Tuning a nanobody against the sheet of a Moraxellaceae SRPBCC family protein

The surface this nanobody covers is mostly beta sheet, with hydrophobic side chains set among threonines and charged residues. It belongs to an SRPBCC family protein from Moraxellaceae. All structures and binding effects here are model predictions, so experiments might show something different.

Target sequence: MATITIQQRFAQSPEQVFAVLGTHAGLGACFAPLQVTRVQDSADTHYPDGVGSVRKMGIGSVTPLYEQVTEYEPNKFIEYVLINNPLIKHHVGRLIFTPAGTGTLLNYTIELEGKVPGSAPIILAGLKVGIVQGLKKLAKTL

Starting nanobody: DVQLQASGGGSVQAGGSLRLSCVASQNIVSKYAMGWYRQVPGSQRERVALILGDITDYAGSVEGRFTISRDNAKNSIYLQMNNLKPEDSAVYYCRADPKRTYWGQGTQVTVSS

Predicted structure:
């Protein structure tokens, strides 16, 4: 079991940052070449990417991953879990949006337990590289 | 397996304060996210507060009134609840996710108008 935390500052408000990172499509655009498609809507028709929604995520022909949103407070908080993965025993991802003056501080945390002992730090190190790069790019282009 | 024991609930008048405690059976408070959730009968459990290291997060409905904290030496997290309102009445649960999700048994908070 391992945990990573990524902090990224944005000049834009929590609403502006959440408009991108609070949607499955926006998340996918942030982390190219990752392809992200919503494959199940939330029961809340105002927020189809909200609680209960499922995203399919993949790169090329690699076996896709599925993540389900378990908590969704607009402009403030998202929690999601990885489902049906052969390498992962437990996973919780969280995005925490905090006002910072007129901008935003994002805290992106991931807790992970791999099915192979010792695999969690390796998996998280790879995820951290991709997420840091995607968030830095988003902060420059918003 | 991790055991979480929540305590400190009770009855108070609106405007009052309570402090909840959650003790973990293993050394997890310093390493993993922990949080407080609450549930009113007939509703889904909702997030109240989260702590991971120095990072704290609060549901919008409690921000400014509630404070989550931790004591790593006692393997404990706390929820200081100030300016309590009748809508804060619920069973409060602590949560941790070291290898799977663990829940405490809950502690009842009742706020009278």
């Amino acid at each position: 079991m391992a945990t990573i935390t990524i902090q990224q500052r944005f000049a834009q408000s929590p609403e502006q940052v959440f408009a991108v990172l609070g949607t499955h499509a926006g998340l996918g655009a942030c982390f190219a070449p990752l392809q992200v498609t919503r494959v199940q809507d939330s029961a809340d028709t105002h927020y189809p990417d909200g609680v209960g929604s499922v995203r399919k995520m993949g790169i090329g022909s690699v076996t896709p991953l599925y993540e389900q949103v378990t908590e969704y407070e607009p402009n403030k908080f998202i929690e999601y879990v990885l489902i049906n993965n052969p390498l992962i025993k437990h996973h919780v991802g969280r995005l925490i949006f905090t006002p910072a003056g007129t901008g935003t501080l994002l805290n992106y945390t991931i807790e992970l337990e791999g099915k192979v002992p010792g695999s969690a730090p390796i998996i998280l190190a790879g995820l951290k590289v991709g997420i840091v790069q995607g968030l830095k790019k988003l902060a420059k282009t918003l | 397996d991790v055991q979480l024991q929540a305590s400190g609930g009770g009855s108070v008048q609106a405007g009052g304060s309570l402090r909840l405690s959650c003790v973990a059976s293993q050394n997890i408070v310093s390493k993993y996210a922990m949080g407080w959730y609450r549930q009113v009968p007939g509703s889904q459990r909702e997030r109240v507060a989260l702590i991971l290291g120095d990072i704290t997060d609060y549901a919008g409905s409690v921000e400014g009134r509630f404070t989550i904290s931790r004591d790593n030496a006692k393997n404990s997290i706390y929820l200081q609840m100030n300016n309590l309102k009748p809508e804060d009445s619920a069973v409060y649960y602590c949560r941790a996710d070291p290898k799977r999700t663990y829940w405490g048994q809950g502690t009842q908070v009742t706020v009278s108008s």

Numbering runs sequentially along each chain, without an antibody scheme. Initially, the nanobody's CDR2 lies across target F77, R94, I96, N107 and T109, while CDR1 meets target M1 and E111. Its framework and CDR3 make salt bridges to target E71, E73, K76, E79 and R94. Every mutation is in the nanobody, and each step is compared with the baseline, the best design so far.

Step 1 combines V29F, I55V and D57S. V29 has no stable contact, I55 touches target N107, and D57 pairs with target K76 while resting against F77 and I96. Predicted affinity decreases. Of those D57 contacts, serine keeps only I96, which may explain the cost in this setting.

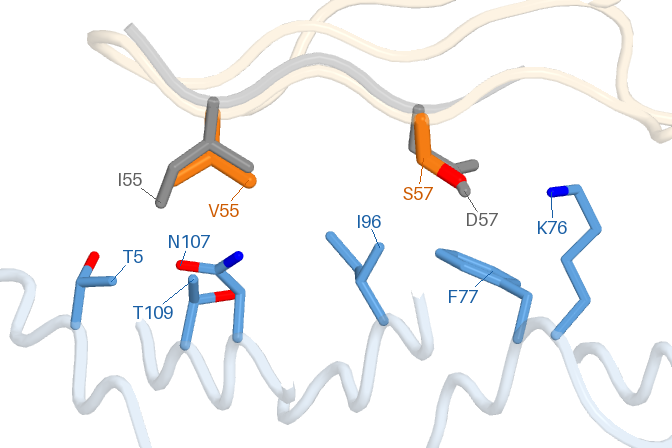
I55V and D57S near target K76, F77, I96 and N107, with old side chains gray, new ones orange and target residues blue. In every panel, a dashed line is a polar contact in that particular model; the text goes by what most predictions agree on, which may be fewer bonds.

Step 2 pairs I55V, beside target N107, with D97S. D97 touches target V92 and forms a salt bridge with R94, though it sits near the like-charged E111. The pair is expected to hurt badly. No reliable binding pose emerges, possibly because that bridge is gone.

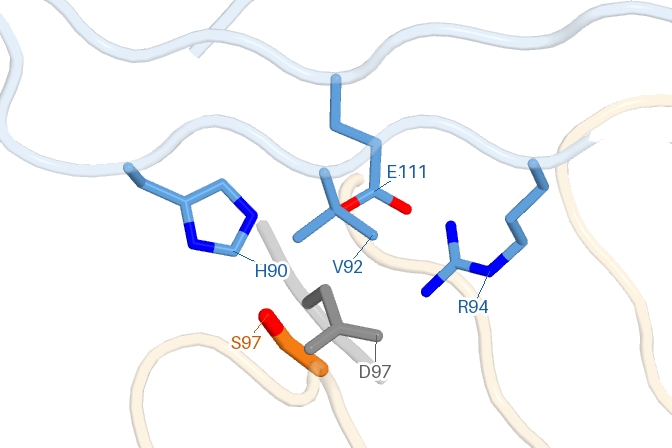
D97S near target H90, V92, R94 and E111.

Step 3 changes the same neighbors of target N107 and R94 through I55M and D97N. Predicted affinity drops sharply, and the placement is uncertain. Asparagine keeps aspartate's shape without its charge, suggesting that charge matters here, although M55 could also be responsible.

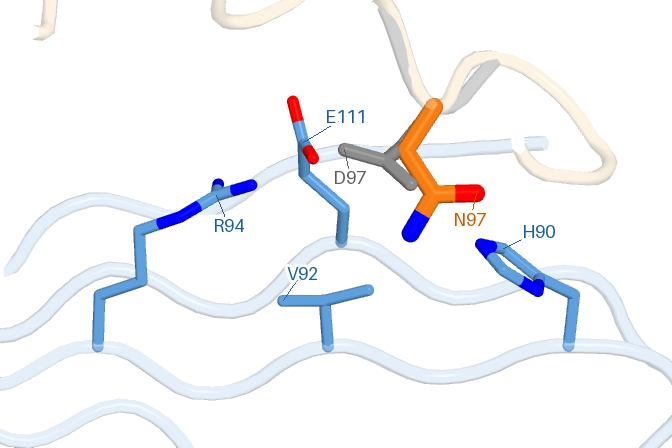
Overlay of D97N beside target V92, R94 and E111.

Step 4 brings Y32F, A59Y and P98Y. Y32 rests on target M1, P98 grazes it, and A59 lightly brushes target E73 and K76. This set is expected to reduce affinity greatly. Without a dependable pose, the contacts cannot say why.

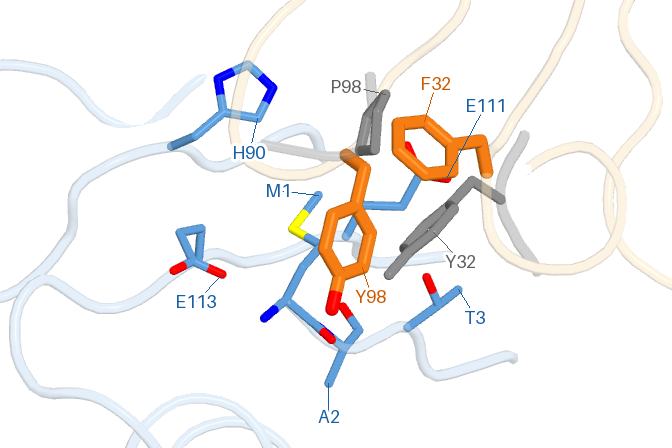
Overlay of Y32F and P98Y near target M1, H90 and E111.

Step 5 makes Y32K, Y58E and P98L. Y32 and P98 lie by target M1, and Y58 has a backbone hydrogen bond to target K76. Predicted affinity increases, making this the baseline. Those contacts persist and nanobody K99 reaches target E113, while A33 and Y37 lose their hydrogen bonds to target E111 and E71. The added charges may complement nearby target charges, but no mutation is isolated.

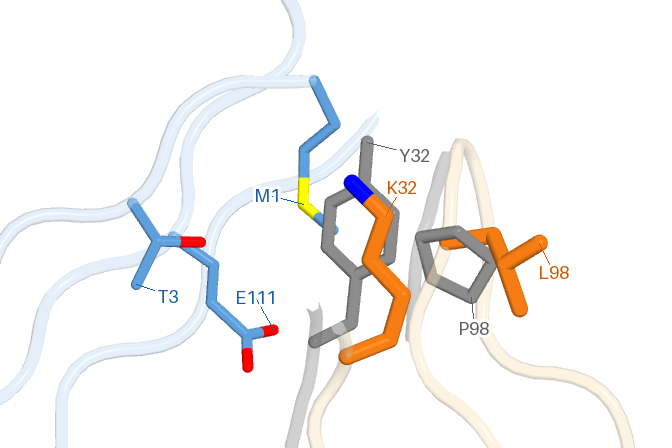
Y32K and P98L near target M1, T3 and E111.

Step 6 applies I55N and D97S. I55 meets target N107, while D97 now touches target H90 and still pairs with R94. A large loss of affinity is predicted. The nanobody has no convincing placement, again consistent with D97 helping to hold this arrangement.

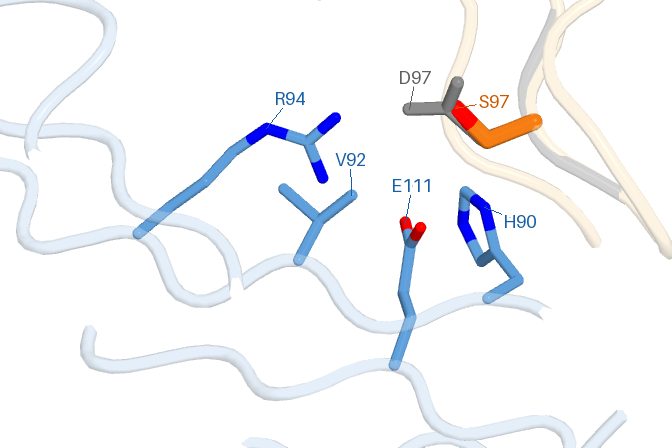
Overlay of D97S near target H90, R94 and E111.

Step 7 introduces K31I, A33G and L98P. K31 has no lasting contact, A33 skims target R94 and E111, and L98 skims target M1 and H90. The combination is expected to hurt. G33 gains a backbone hydrogen bond to target E111, and P98 settles against M1 and H90. Losses elsewhere may outweigh this, as nanobody L50, D57 and K99 give up their interactions with target R94, K76 and E113, respectively.

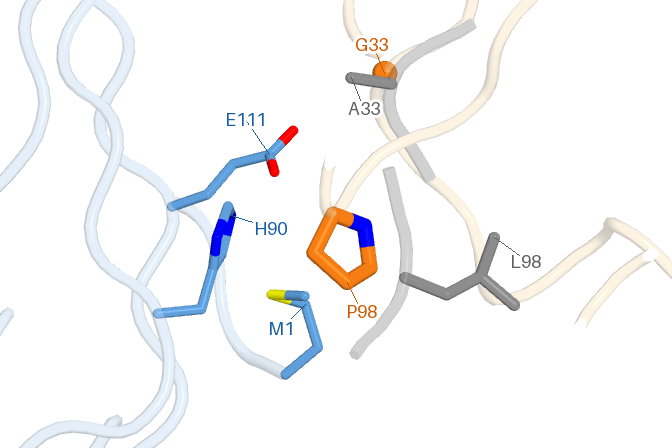
Overlay of L98P and A33G near target M1, H90 and E111.

Step 8 joins K31I, at a position with no regular partner, to L50F, where leucine touches target R94. This is expected to enhance affinity, and both mutations carry forward. F50 spans target F77, R94 and I96, while I31 remains unengaged. The ring is the likelier contributor, since it can cover hydrophobic side chains and lie along an arginine, but it is not tested alone.

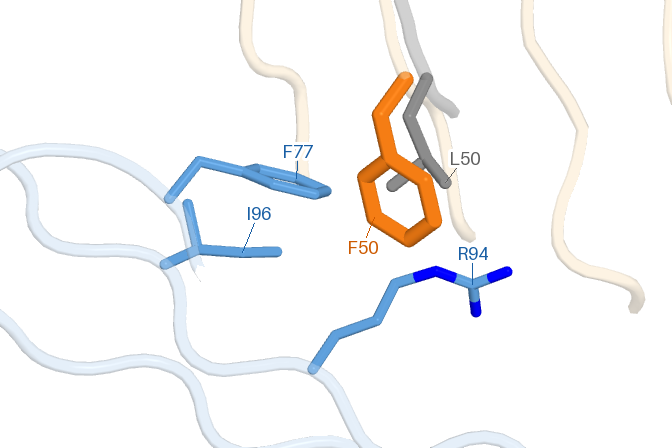
L50F beside target F77, R94 and I96.

Step 9 tries F50Q, I55L and E58G. F50 covers that patch, I55 touches target N107, and E58 bonds through its backbone to target K76. Predicted affinity falls steeply, with no trustworthy pose. Polar glutamine probably replaces the ring poorly, and glycine may loosen CDR2.

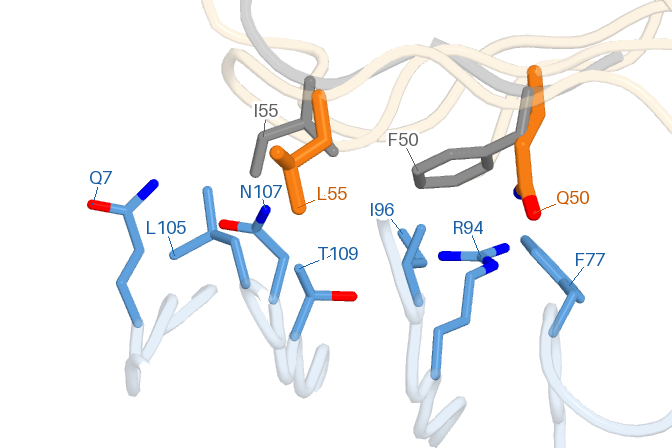
Overlay of F50Q and I55L near target F77, R94, I96 and N107.

Step 10 consists of I55T, D57Y and R100S. I55 meets target N107, D57 contacts target K76, F77 and I96, and R100 just reaches target H90. These are expected to hurt severely. The pose is unresolved, so crowding by tyrosine is only one possible cause.

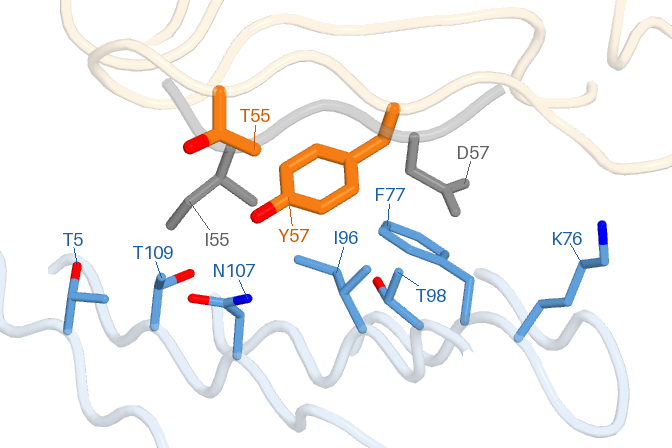
D57Y and I55T near target K76, F77, I96 and N107.

Step 11 combines F50W, E58Y and R95Q. F50 sits on the target's F77 patch, E58 bonds to target K76, and R95 pairs with target E79 close to the positive R94. Predicted affinity decreases greatly, and no clear pose forms. Losing the E79 bridge or overfilling the patch with tryptophan could each contribute.

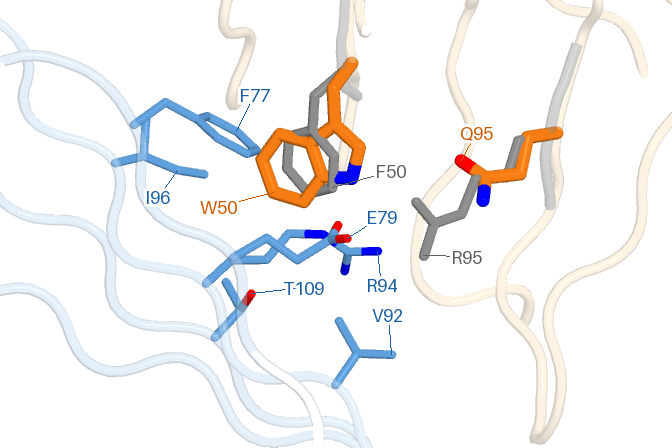
Overlay of F50W and R95Q near target F77, E79, R94 and I96.

Step 12 makes F50I, I55Y and D97G, replacing the ring over target F77, the contact with N107 and the salt bridge to R94. The expected reduction in affinity is large. No placement is credible, perhaps because an aromatic contact and a charge pair disappear together.

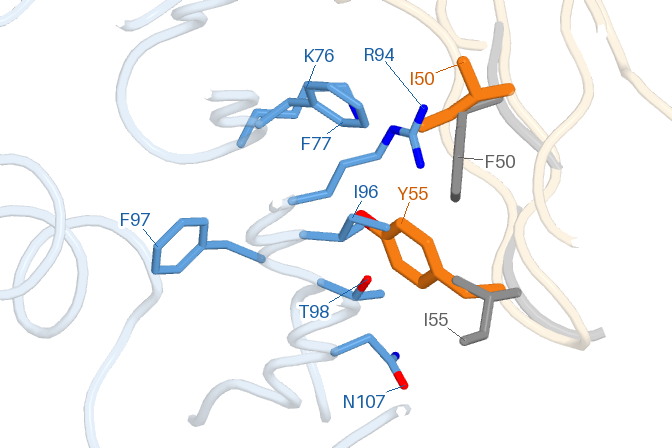
Overlay of I55Y and F50I near target F77, R94, I96 and N107.

Step 13 pairs A33G with D57S. A33 grazes target R94 and E111, while D57 bridges to target K76 and touches F77 and I96. Predicted affinity decreases. G33 makes its backbone bond to target E111, but S57 only brushes its neighbors, so the new bond apparently fails to cover the loss.

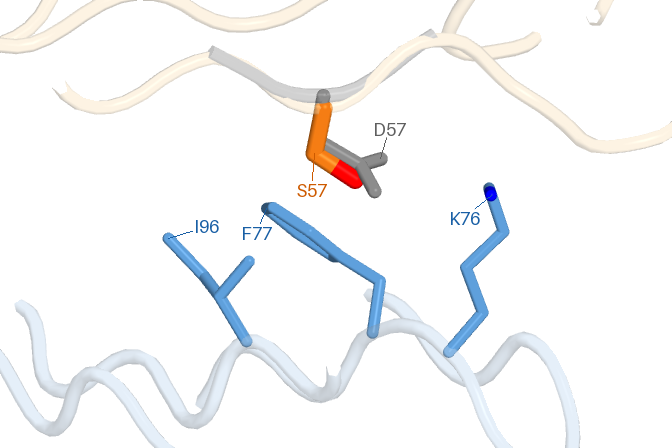
D57S beside target K76, F77 and I96.

Step 14 introduces F50G and L52F. F50 covers target F77, R94 and I96, and L52 touches target T109. The change is expected to hurt. G50 makes no stable contact, but F52 takes over the same patch. That substitute ring may be why the loss is milder than in the preceding steps that replace F50.

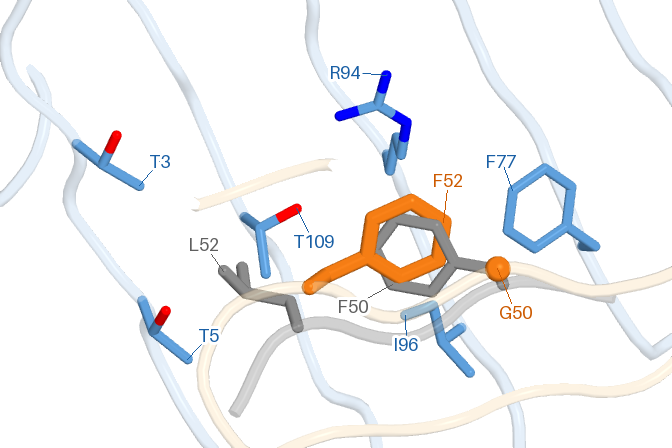
L52F and F50G near target F77, R94, I96 and T109.

Step 15 applies A33G, D57S and L98P. A33 lies loosely by target R94 and E111, D57 pairs with target K76, and L98 grazes target M1 and H90. Predicted affinity increases, and this becomes the baseline. P98 now nestles among target T70, E79, V81 and V92. Nanobody I31 and G33 make backbone hydrogen bonds to target T3 and E111, I55 reaches target I96, and K99 meets target V81. The salt bridges from nanobody positions 57 and 97 are lost.

Only L98P separates this from step 13, so proline earns the credit in this background, plausibly by shaping CDR3 to fit the sheet. Context matters, since step 7 also has G33 and P98, but with L50 and D57, and there proline lies by target M1 and H90.

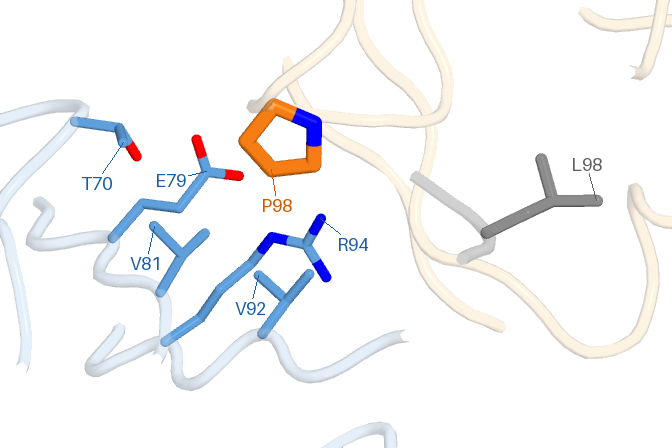
Overlay of L98P near target T70, E79, V81 and V92.

Step 16 tries F50M and A59Y. F50 still covers target F77, R94 and I96, and A59 is at the fringe of target E73 and K76. The pair is expected to reduce affinity sharply. No reliable pose remains. Flexible methionine may be a poor substitute for the ring, or tyrosine may not fit, as A59Y also features in step 4.

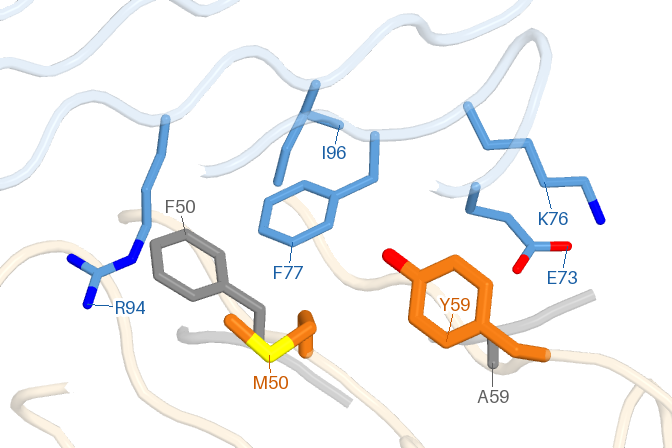
F50M and A59Y near target E73, K76, F77, R94 and I96.

Step 17 brings G33V, L52N and P98I. G33 bonds to target E111, L52 touches target T109, and P98 occupies the surface around target V81. Predicted affinity drops greatly. The pose shifts: V33 meets target R94, N52 hydrogen bonds to target N107 and T109, and I98 only skims target M1. Some earlier salt bridges return, but they apparently cannot replace proline's fit and the CDR1 backbone bonds.

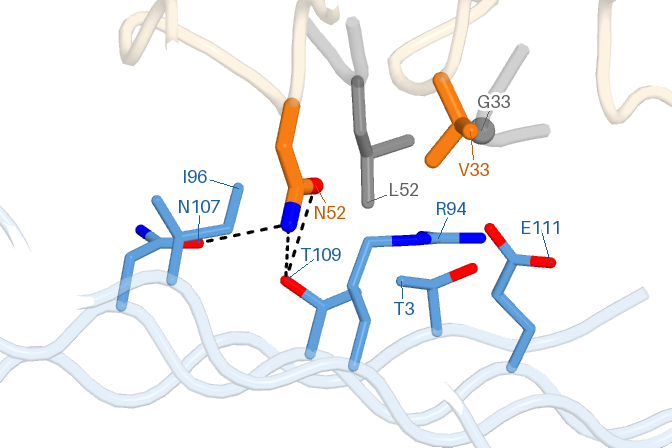
L52N and G33V near target R94, N107, T109 and E111.

The best design overall comes from step 15, with predicted affinity far above that of the starting nanobody. It carries K31I, Y32K, A33G, L50F, D57S and Y58E, with the original proline restored at 98.

Final nanobody: DVQLQASGGGSVQAGGSLRLSCVASQNIVSIKGMGWYRQVPGSQRERVAFILGDITSEAGSVEGRFTISRDNAKNSIYLQMNNLKPEDSAVYYCRADPKRTYWGQGTQVTVSS

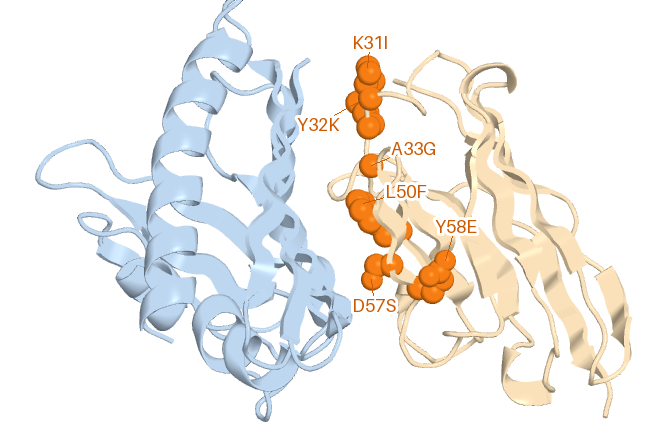
The whole final complex, with the target pale blue, the nanobody pale orange and side chains that differ from the start as orange spheres.

For this target, the predictions favor a binder with phenylalanine at 50 over target F77, R94 and I96, flanked by aliphatic L52 and I55. They favor proline at 98 against target V81 and V92 when accompanied by F50, glycine at 33 and a small serine at 57, with the CDR1 backbone bonding to target T3 and E111. Around these contacts, nanobody R47, E63 and R95 supply complementary charges for target E73, K76 and E79.

The predictions disfavor combinations that replace F50 or I55, put tyrosine at 57 or 59, or neutralize R95 or D97, although these changes are never tested alone and D97's salt bridge is absent from the final pose. They also caution against gaining polar contacts at the expense of the loops' close fit to the sheet.